Engineer: Which surface does this minibinder cover on the RAP domain-containing protein from Polarella glacialis?

Target: MAPEAPALETFLGNKERLRGARLELDKDSAAGGPVKELVTQLRAALPAALPGELSEERFRVPDSPYVVDFALEGPKALLIVPRPEHRAAGSSQQLSGRGQLMEKTLEAMGWRTCWMWPEEWSPKLLSTPEDEVKEAFQNLLGKP

Starting binder: MKIELASNPTSSSPTFEIVVNTKDEEEILELVEKAVEKLLSVLDDDDEDDVGIYQTAWQNSEGKIIIAVLADNPKGPSVYLRIVVVA

Modelled complex:
Amino acid sequence: MAPEAPALETFLGNKERLRGARLELDKDSAAGGPVKELVTQLRAALPAALPGELSEERFRVPDSPYVVDFALEGPKALLIVPRPEHRAAGSSQQLSGRGQLMEKTLEAMGWRTCWMWPEEWSPKLLSTPEDEVKEAFQNLLGKP
Amino acid sequence: MKIELASNPTSSSPTFEIVVNTKDEEEILELVEKAVEKLLSVLDDDDEDDVGIYQTAWQNSEGKIIIAVLADNPKGPSVYLRIVVVA
């Protein structure tokens, strides 16, 4: 039988005392209004914008502690709408240390991570013609 | 106890991997602490005071415990460490 993971809570609880560094636990946080709104928009938009591309919503990434908003099978890409714990303080679109940890962990496993900032993408999905939305998704996935 | 660095070069951040062969939680915590100290020693001494340490742990599909650690360096490159417990 697979061994239990009884050390997880112990590691998370003890790390602050061991290093004196900022210690942040990965935890599920309630989606705020902008996050929920963008996820809803993406659910509606992805089939039309990327016809023929298979996607999986609320994808549990194998061999990781993460569930991401969408996974795209073709490009092997994960679409992640940043929650407050993933965002650095201030007004810029920058990842916090927890966001960077998530990104590096997923990338070390071979995934392409695509952060979808609500302040950029929600207006884009509401007001942009369909062919330009398709191009925006292609640019996000690293295609010109 | 052997700690061997395994790196997988990236365009932006060094990645290290350490294999730990014990199920004893106290021994695992001690090894993680030593690995983090080793990780910090790779950074420039001037950068060390501003580094943030972030970590998470999970059990993979093979039943092994994986611990990921990021040393977030605002003044230079960040360093990522993956610890695999194979007991």

Analyst: It covers the target's helical stretch from G97 to T105, the loop from D63 to P65, and a hydrophobic patch around L8 and F11. The binder meets these mainly with its strands and first helix. The structures and binding effects, however plausible, are all computed rather than measured.

Engineer: What does V69→I/D72→R do?

Analyst: This variant ranks better than the start. The binder's loop residue D72 only grazes the target, whereas arginine hydrogen-bonds to the backbone of target L95 and lies against S96, G97 and Q100. Position 69 skims target L101 either way. Arginine's reach may help, but the mutations come together and the pose shifts. Both carry forward.

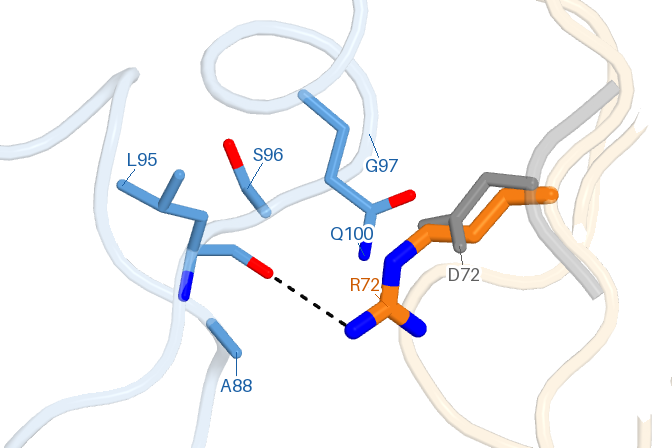
D72→R near target L95, S96, G97 and Q100, with the old binder laid onto the new pose, the old side chain gray, the new orange and target residues blue. Dashes in these pictures mark polar contacts in a single prediction; the text follows the consensus of the predictions, so the two can differ.

Engineer: And adding I53→V/T56→E?

Analyst: Predicted binding is stronger. On the binder's second strand, T56 touches target L101, while glutamate meets P65 and forms a salt bridge with R98. That charge pairing is a plausible contributor, since position 53 merely loses a faint contact. The pose also moves, bringing binder M1 against target W121, K124 and T128 and costing binder R72 its hydrogen bond. Both mutations stay.

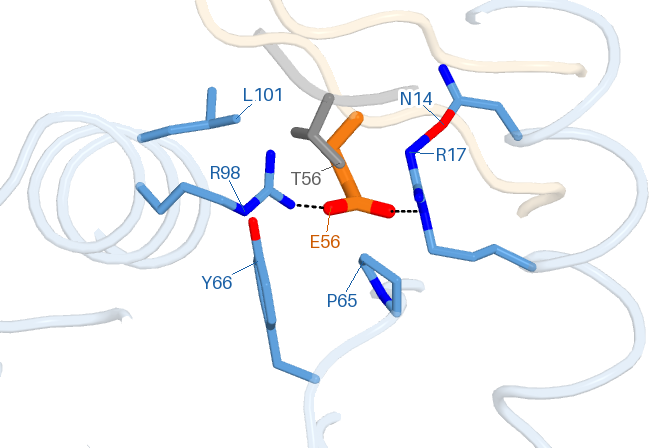
T56→E with target P65, Y66, R98 and L101.

Engineer: How about L5→I/Y54→R?

Analyst: It ranks far worse than the best design so far. Binder Y54, on the second strand, rests against target G97, R98 and L101; arginine keeps only G97 and may be repelled by R98. The binder's loop position 5 also lets go of target A77, R112 and L140, and binder M1 loses its contacts, so either mutation could be responsible.

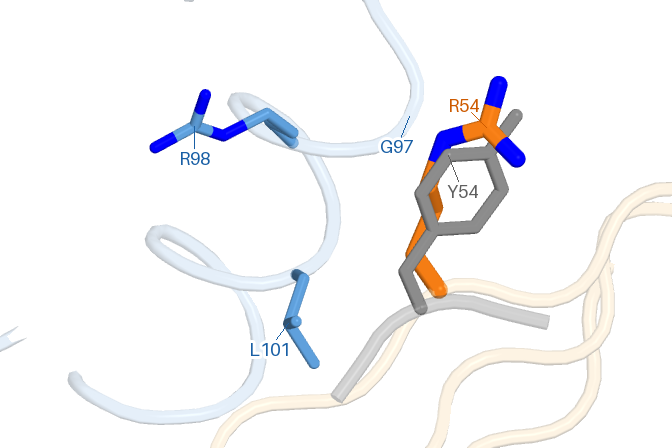
Y54→R beside target G97, R98 and L101.

Engineer: What happens with K2→I/R72→M?

Analyst: The ranking is about the same, so neither is kept. Methionine trades arginine's now faint contacts for a firmer one with target Q100, and binder position 2 stops brushing target W121. Binder M1 detaches here too, suggesting that neither its contacts nor the charge at 72 is essential.

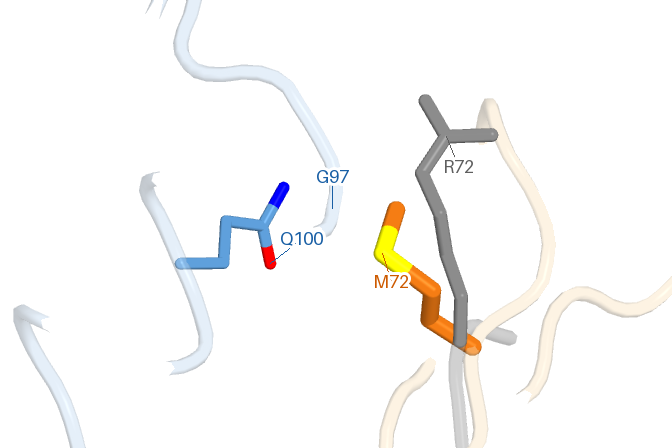
R72→M near target G97 and Q100, with the old binder laid onto the new pose.

Engineer: And E25→L/V51→Y?

Analyst: Predicted binding is essentially unchanged, and the best design so far stands. In the binder's first helix, E25 lightly touches target L12 and K15, while leucine settles against F11. That hydrophobic pairing brings no evident gain in this variant. Binder loop position 51 has no lasting contact in either form.

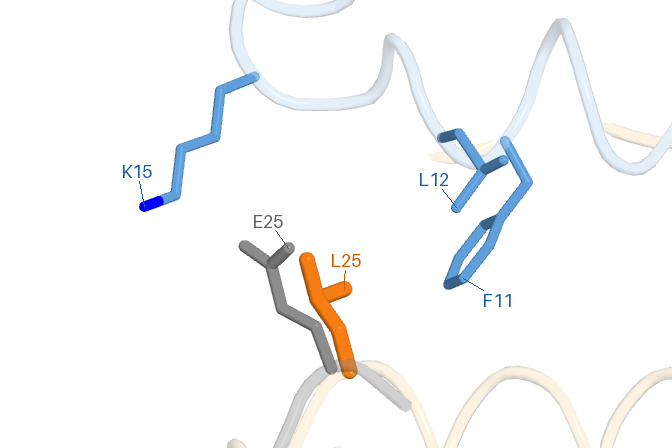
E25→L with target F11, L12 and K15.

Engineer: What comes of Y54→L/Q59→P?

Analyst: Much weaker predicted binding. Leucine at binder position 54 retains target G97 but loses R98 and L101, so hydrophobicity alone may not replace the broad ring. However, the proline, which just reaches target R19, removes a backbone hydrogen-bond donor and could distort the binder's second strand. The pose shifts, and the two effects cannot be separated.

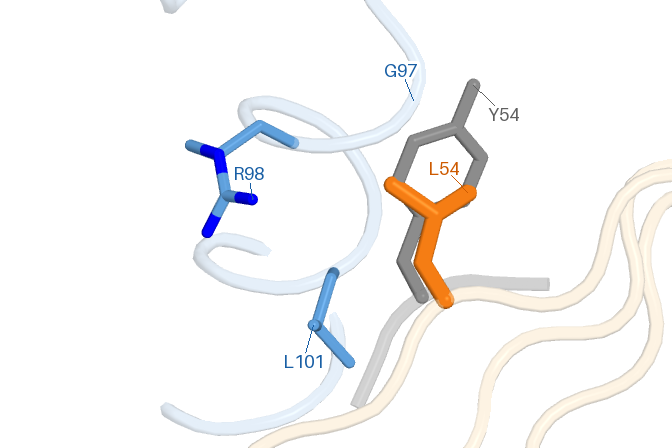
Y54→L beside target G97, R98 and L101.

Engineer: How does Q55→W/A68→L fare?

Analyst: This variant ranks far worse. Binder position 55 exchanges a backbone hydrogen bond to target R98 for contact with F11. On the binder's third strand, L68 presses against target L101 and T105, which alanine hardly reaches. The pose changes, perhaps because the added bulk keeps the sheet from seating as before.

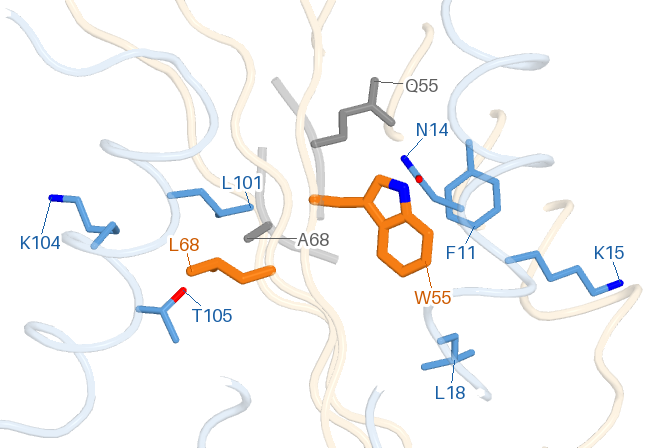
Q55→W/A68→L among target F11, N14, L101 and T105.

Engineer: What about T15→E/Q55→M?

Analyst: It ranks better, and both mutations join the best design so far. On the binder's first strand, T15 has no stable contact, while glutamate brushes target K104, an opposite charge. Binder M55 loses the backbone hydrogen bond and only skims target R98 and L101, and binder M1 comes away. Charge attraction or methionine's flexibility might help, but these light contacts do not really explain the gain.

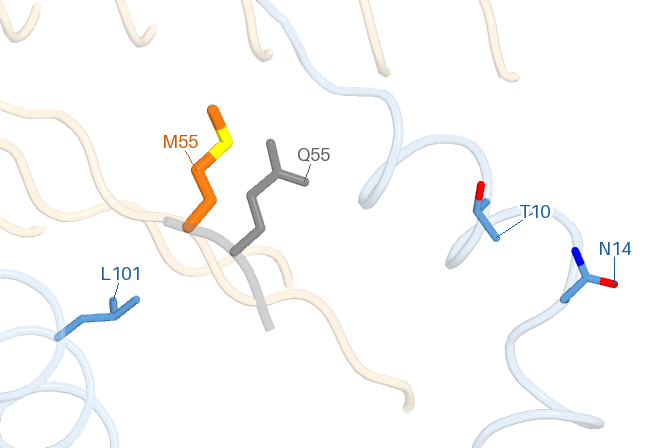
Q55→M with target T10, N14 and L101.

Engineer: And Y54→E/S61→L?

Analyst: Predicted binding is weaker. Binder E54 makes a salt bridge with target R98 and touches G97 and L101, yet the pair of mutations still loses out. In the binder's loop, L61 keeps the backbone hydrogen bond to target D63 but cannot make serine's side-chain one. The pose shifts, and binder S78 loses a hydrogen bond to target Q100. The missing bonds or the missing ring may outweigh the new charge pair.

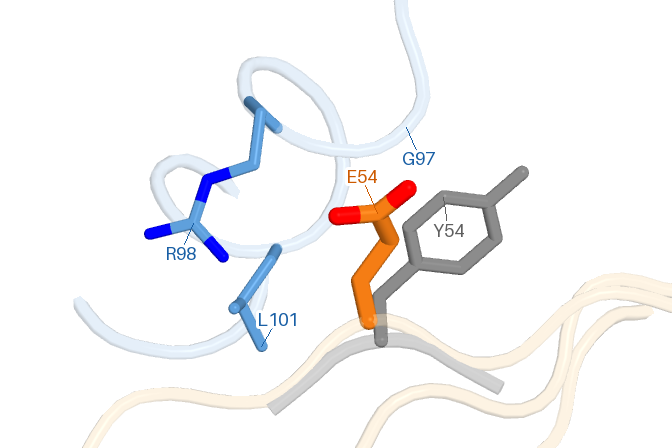
Y54→E near target G97, R98 and L101, with the old binder laid onto the new pose.

Engineer: What does L29→R/E33→K change?

Analyst: The ranking hardly moves, so the design stays as it is. Binder L29 sits against target L8 and E9, whereas arginine only grazes E9 and L12. Binder position 33 loses its contact with target P3. This part of the binder's helix seems tolerant of looser contact.

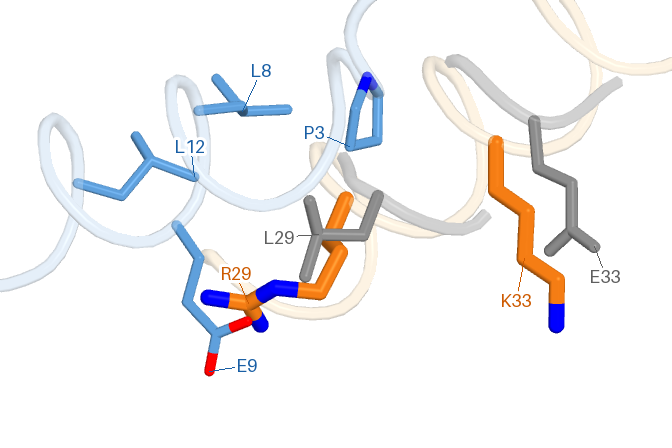
L29→R/E33→K with target P3, L8, E9 and L12.

Engineer: How about V36→I/A57→V?

Analyst: It ranks about level, and neither is adopted. Binder position 57, on the second strand, lies against target F11 as alanine or valine, and helix position 36 makes no lasting contact. The pose adjusts, with no apparent benefit from the extra carbon.

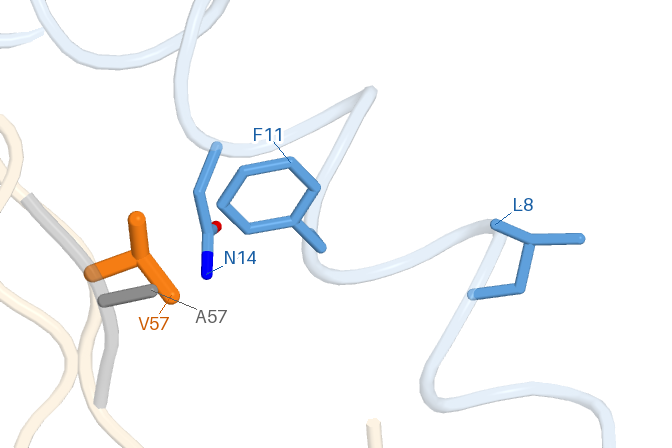
A57→V beside target L8, F11 and N14.

Engineer: And V36→I/D49→K?

Analyst: Predicted binding stays much the same, so these are left out too. Binder I36 again finds no stable partner, while loop position 49 goes from no regular contact to brushing target A89. In the shifted pose, binder S11 hydrogen-bonds to target K104, without a net gain.

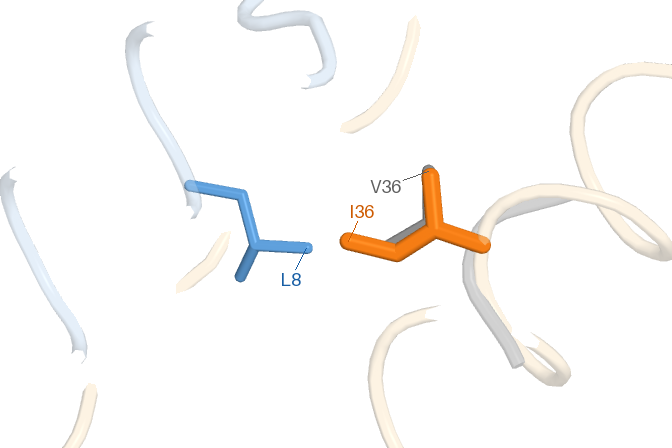
V36→I with target L8, the old binder laid onto the new pose.

Engineer: What happens with E25→K/L70→E?

Analyst: The variant ranks far worse. Binder L70, on the third strand, covers target G97, Q100 and L101. Glutamate loses Q100 and puts a charge against hydrophobic L101, where shedding water is probably costly. The pose moves, and binder Y80 loses both its packing and its hydrogen bond with target T105. Position 25 has only glancing contacts either way, making 70 the likelier cause.

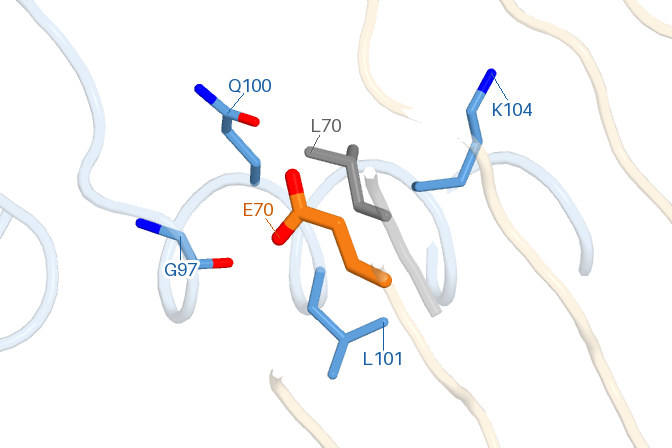
L70→E among target G97, Q100, L101 and K104.

Engineer: What about L29→N/L70→M?

Analyst: Predicted binding is weaker. Binder M70 keeps target Q100 and L101 but swaps G97 for K104, and binder S78 loses its hydrogen bond to Q100. Binder N29 only skims target L8 and L12, where leucine lay against L8 and E9. A branched leucine may fit position 70 better than methionine, although the asparagine could share the blame.

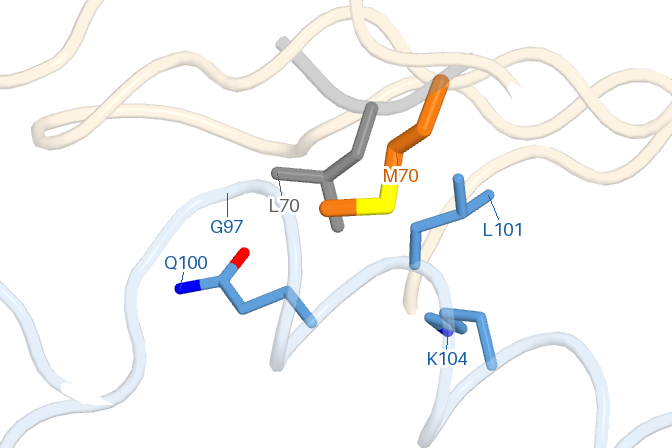
L70→M among target G97, Q100, L101 and K104.

Engineer: How does L29→R/A57→V do?

Analyst: It ranks about even with the best design so far, which remains in place. Binder R29 has only light contact with target L8 and L12, and binder V57 still meets target F11. The pose shifts and binder L70 reaches target K104. Both mutations again appear tolerated.

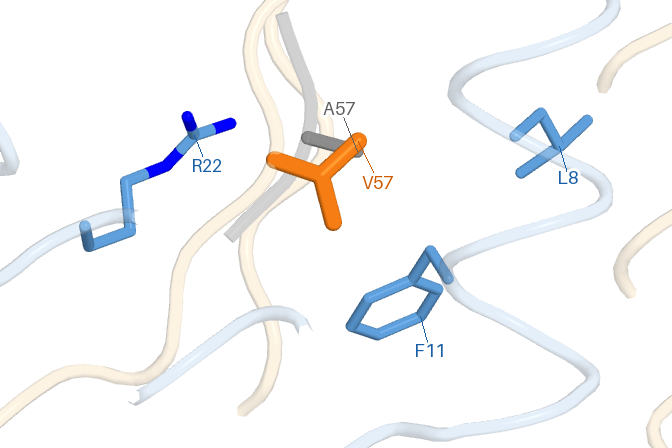
A57→V with target L8, F11 and R22.

Engineer: And S13→E/E33→K?

Analyst: There is no appreciable change in predicted binding, and neither is retained. The binder's loop position 13 turns a hydrogen bond with target K104 into a salt bridge, while position 33 leaves target P3 and grazes L8. The lysine already has a polar partner, which may be why a charged one adds little.

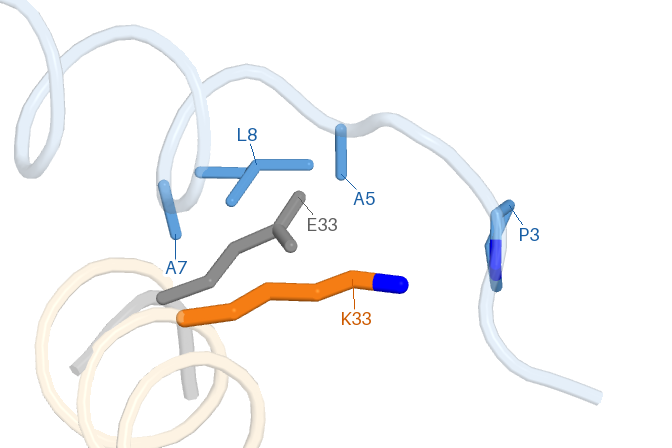
E33→K near target P3, A5, A7 and L8, with the old binder laid onto the new pose.

Engineer: Which design is best overall?

Analyst: The one carrying T15→E/I53→V/Q55→M/T56→E/V69→I/D72→R. It ranks far better than the start, and its interface is predicted with confidence.

Final binder: MKIELASNPTSSSPEFEIVVNTKDEEEILELVEKAVEKLLSVLDDDDEDDVGVYMEAWQNSEGKIIIAILARNPKGPSVYLRIVVVA

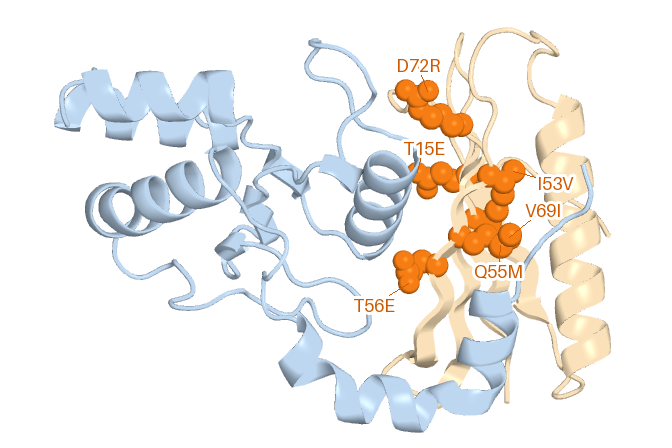
The final complex, with the target pale blue, the binder pale orange and side chains that differ from the start as orange spheres.

Engineer: What does this target want from a binder?

Analyst: The predictions favor a sheet that fits closely over the target's G97 to T105 stretch, with an aromatic ring at binder position 54, leucine at 70 and tyrosine at 80, which hydrogen-bonds to target T105. Binder W58 spans from the target's D63 loop to T105 and M109, and a small hydrophobic residue at binder position 57 meets target F11. Binder W58 and Y80 are never varied, so their case rests on contacts alone.

Around that core, the predictions favor matched polar partners: binder E56 for target R98, binder S61 for target D63, binder S78 for target Q100, and serine or glutamate at binder position 13 for target K104. Methionine appears to suit binder position 55, arginine or methionine serves at 72, and the helix positions tried are mostly permissive.

Because the mutations come in pairs, individual preferences are inferences. Still, the predictions argue against replacing the binder's Y54, putting a charge at 70, introducing proline into the second strand, or adding bulk at 55 and 68 together.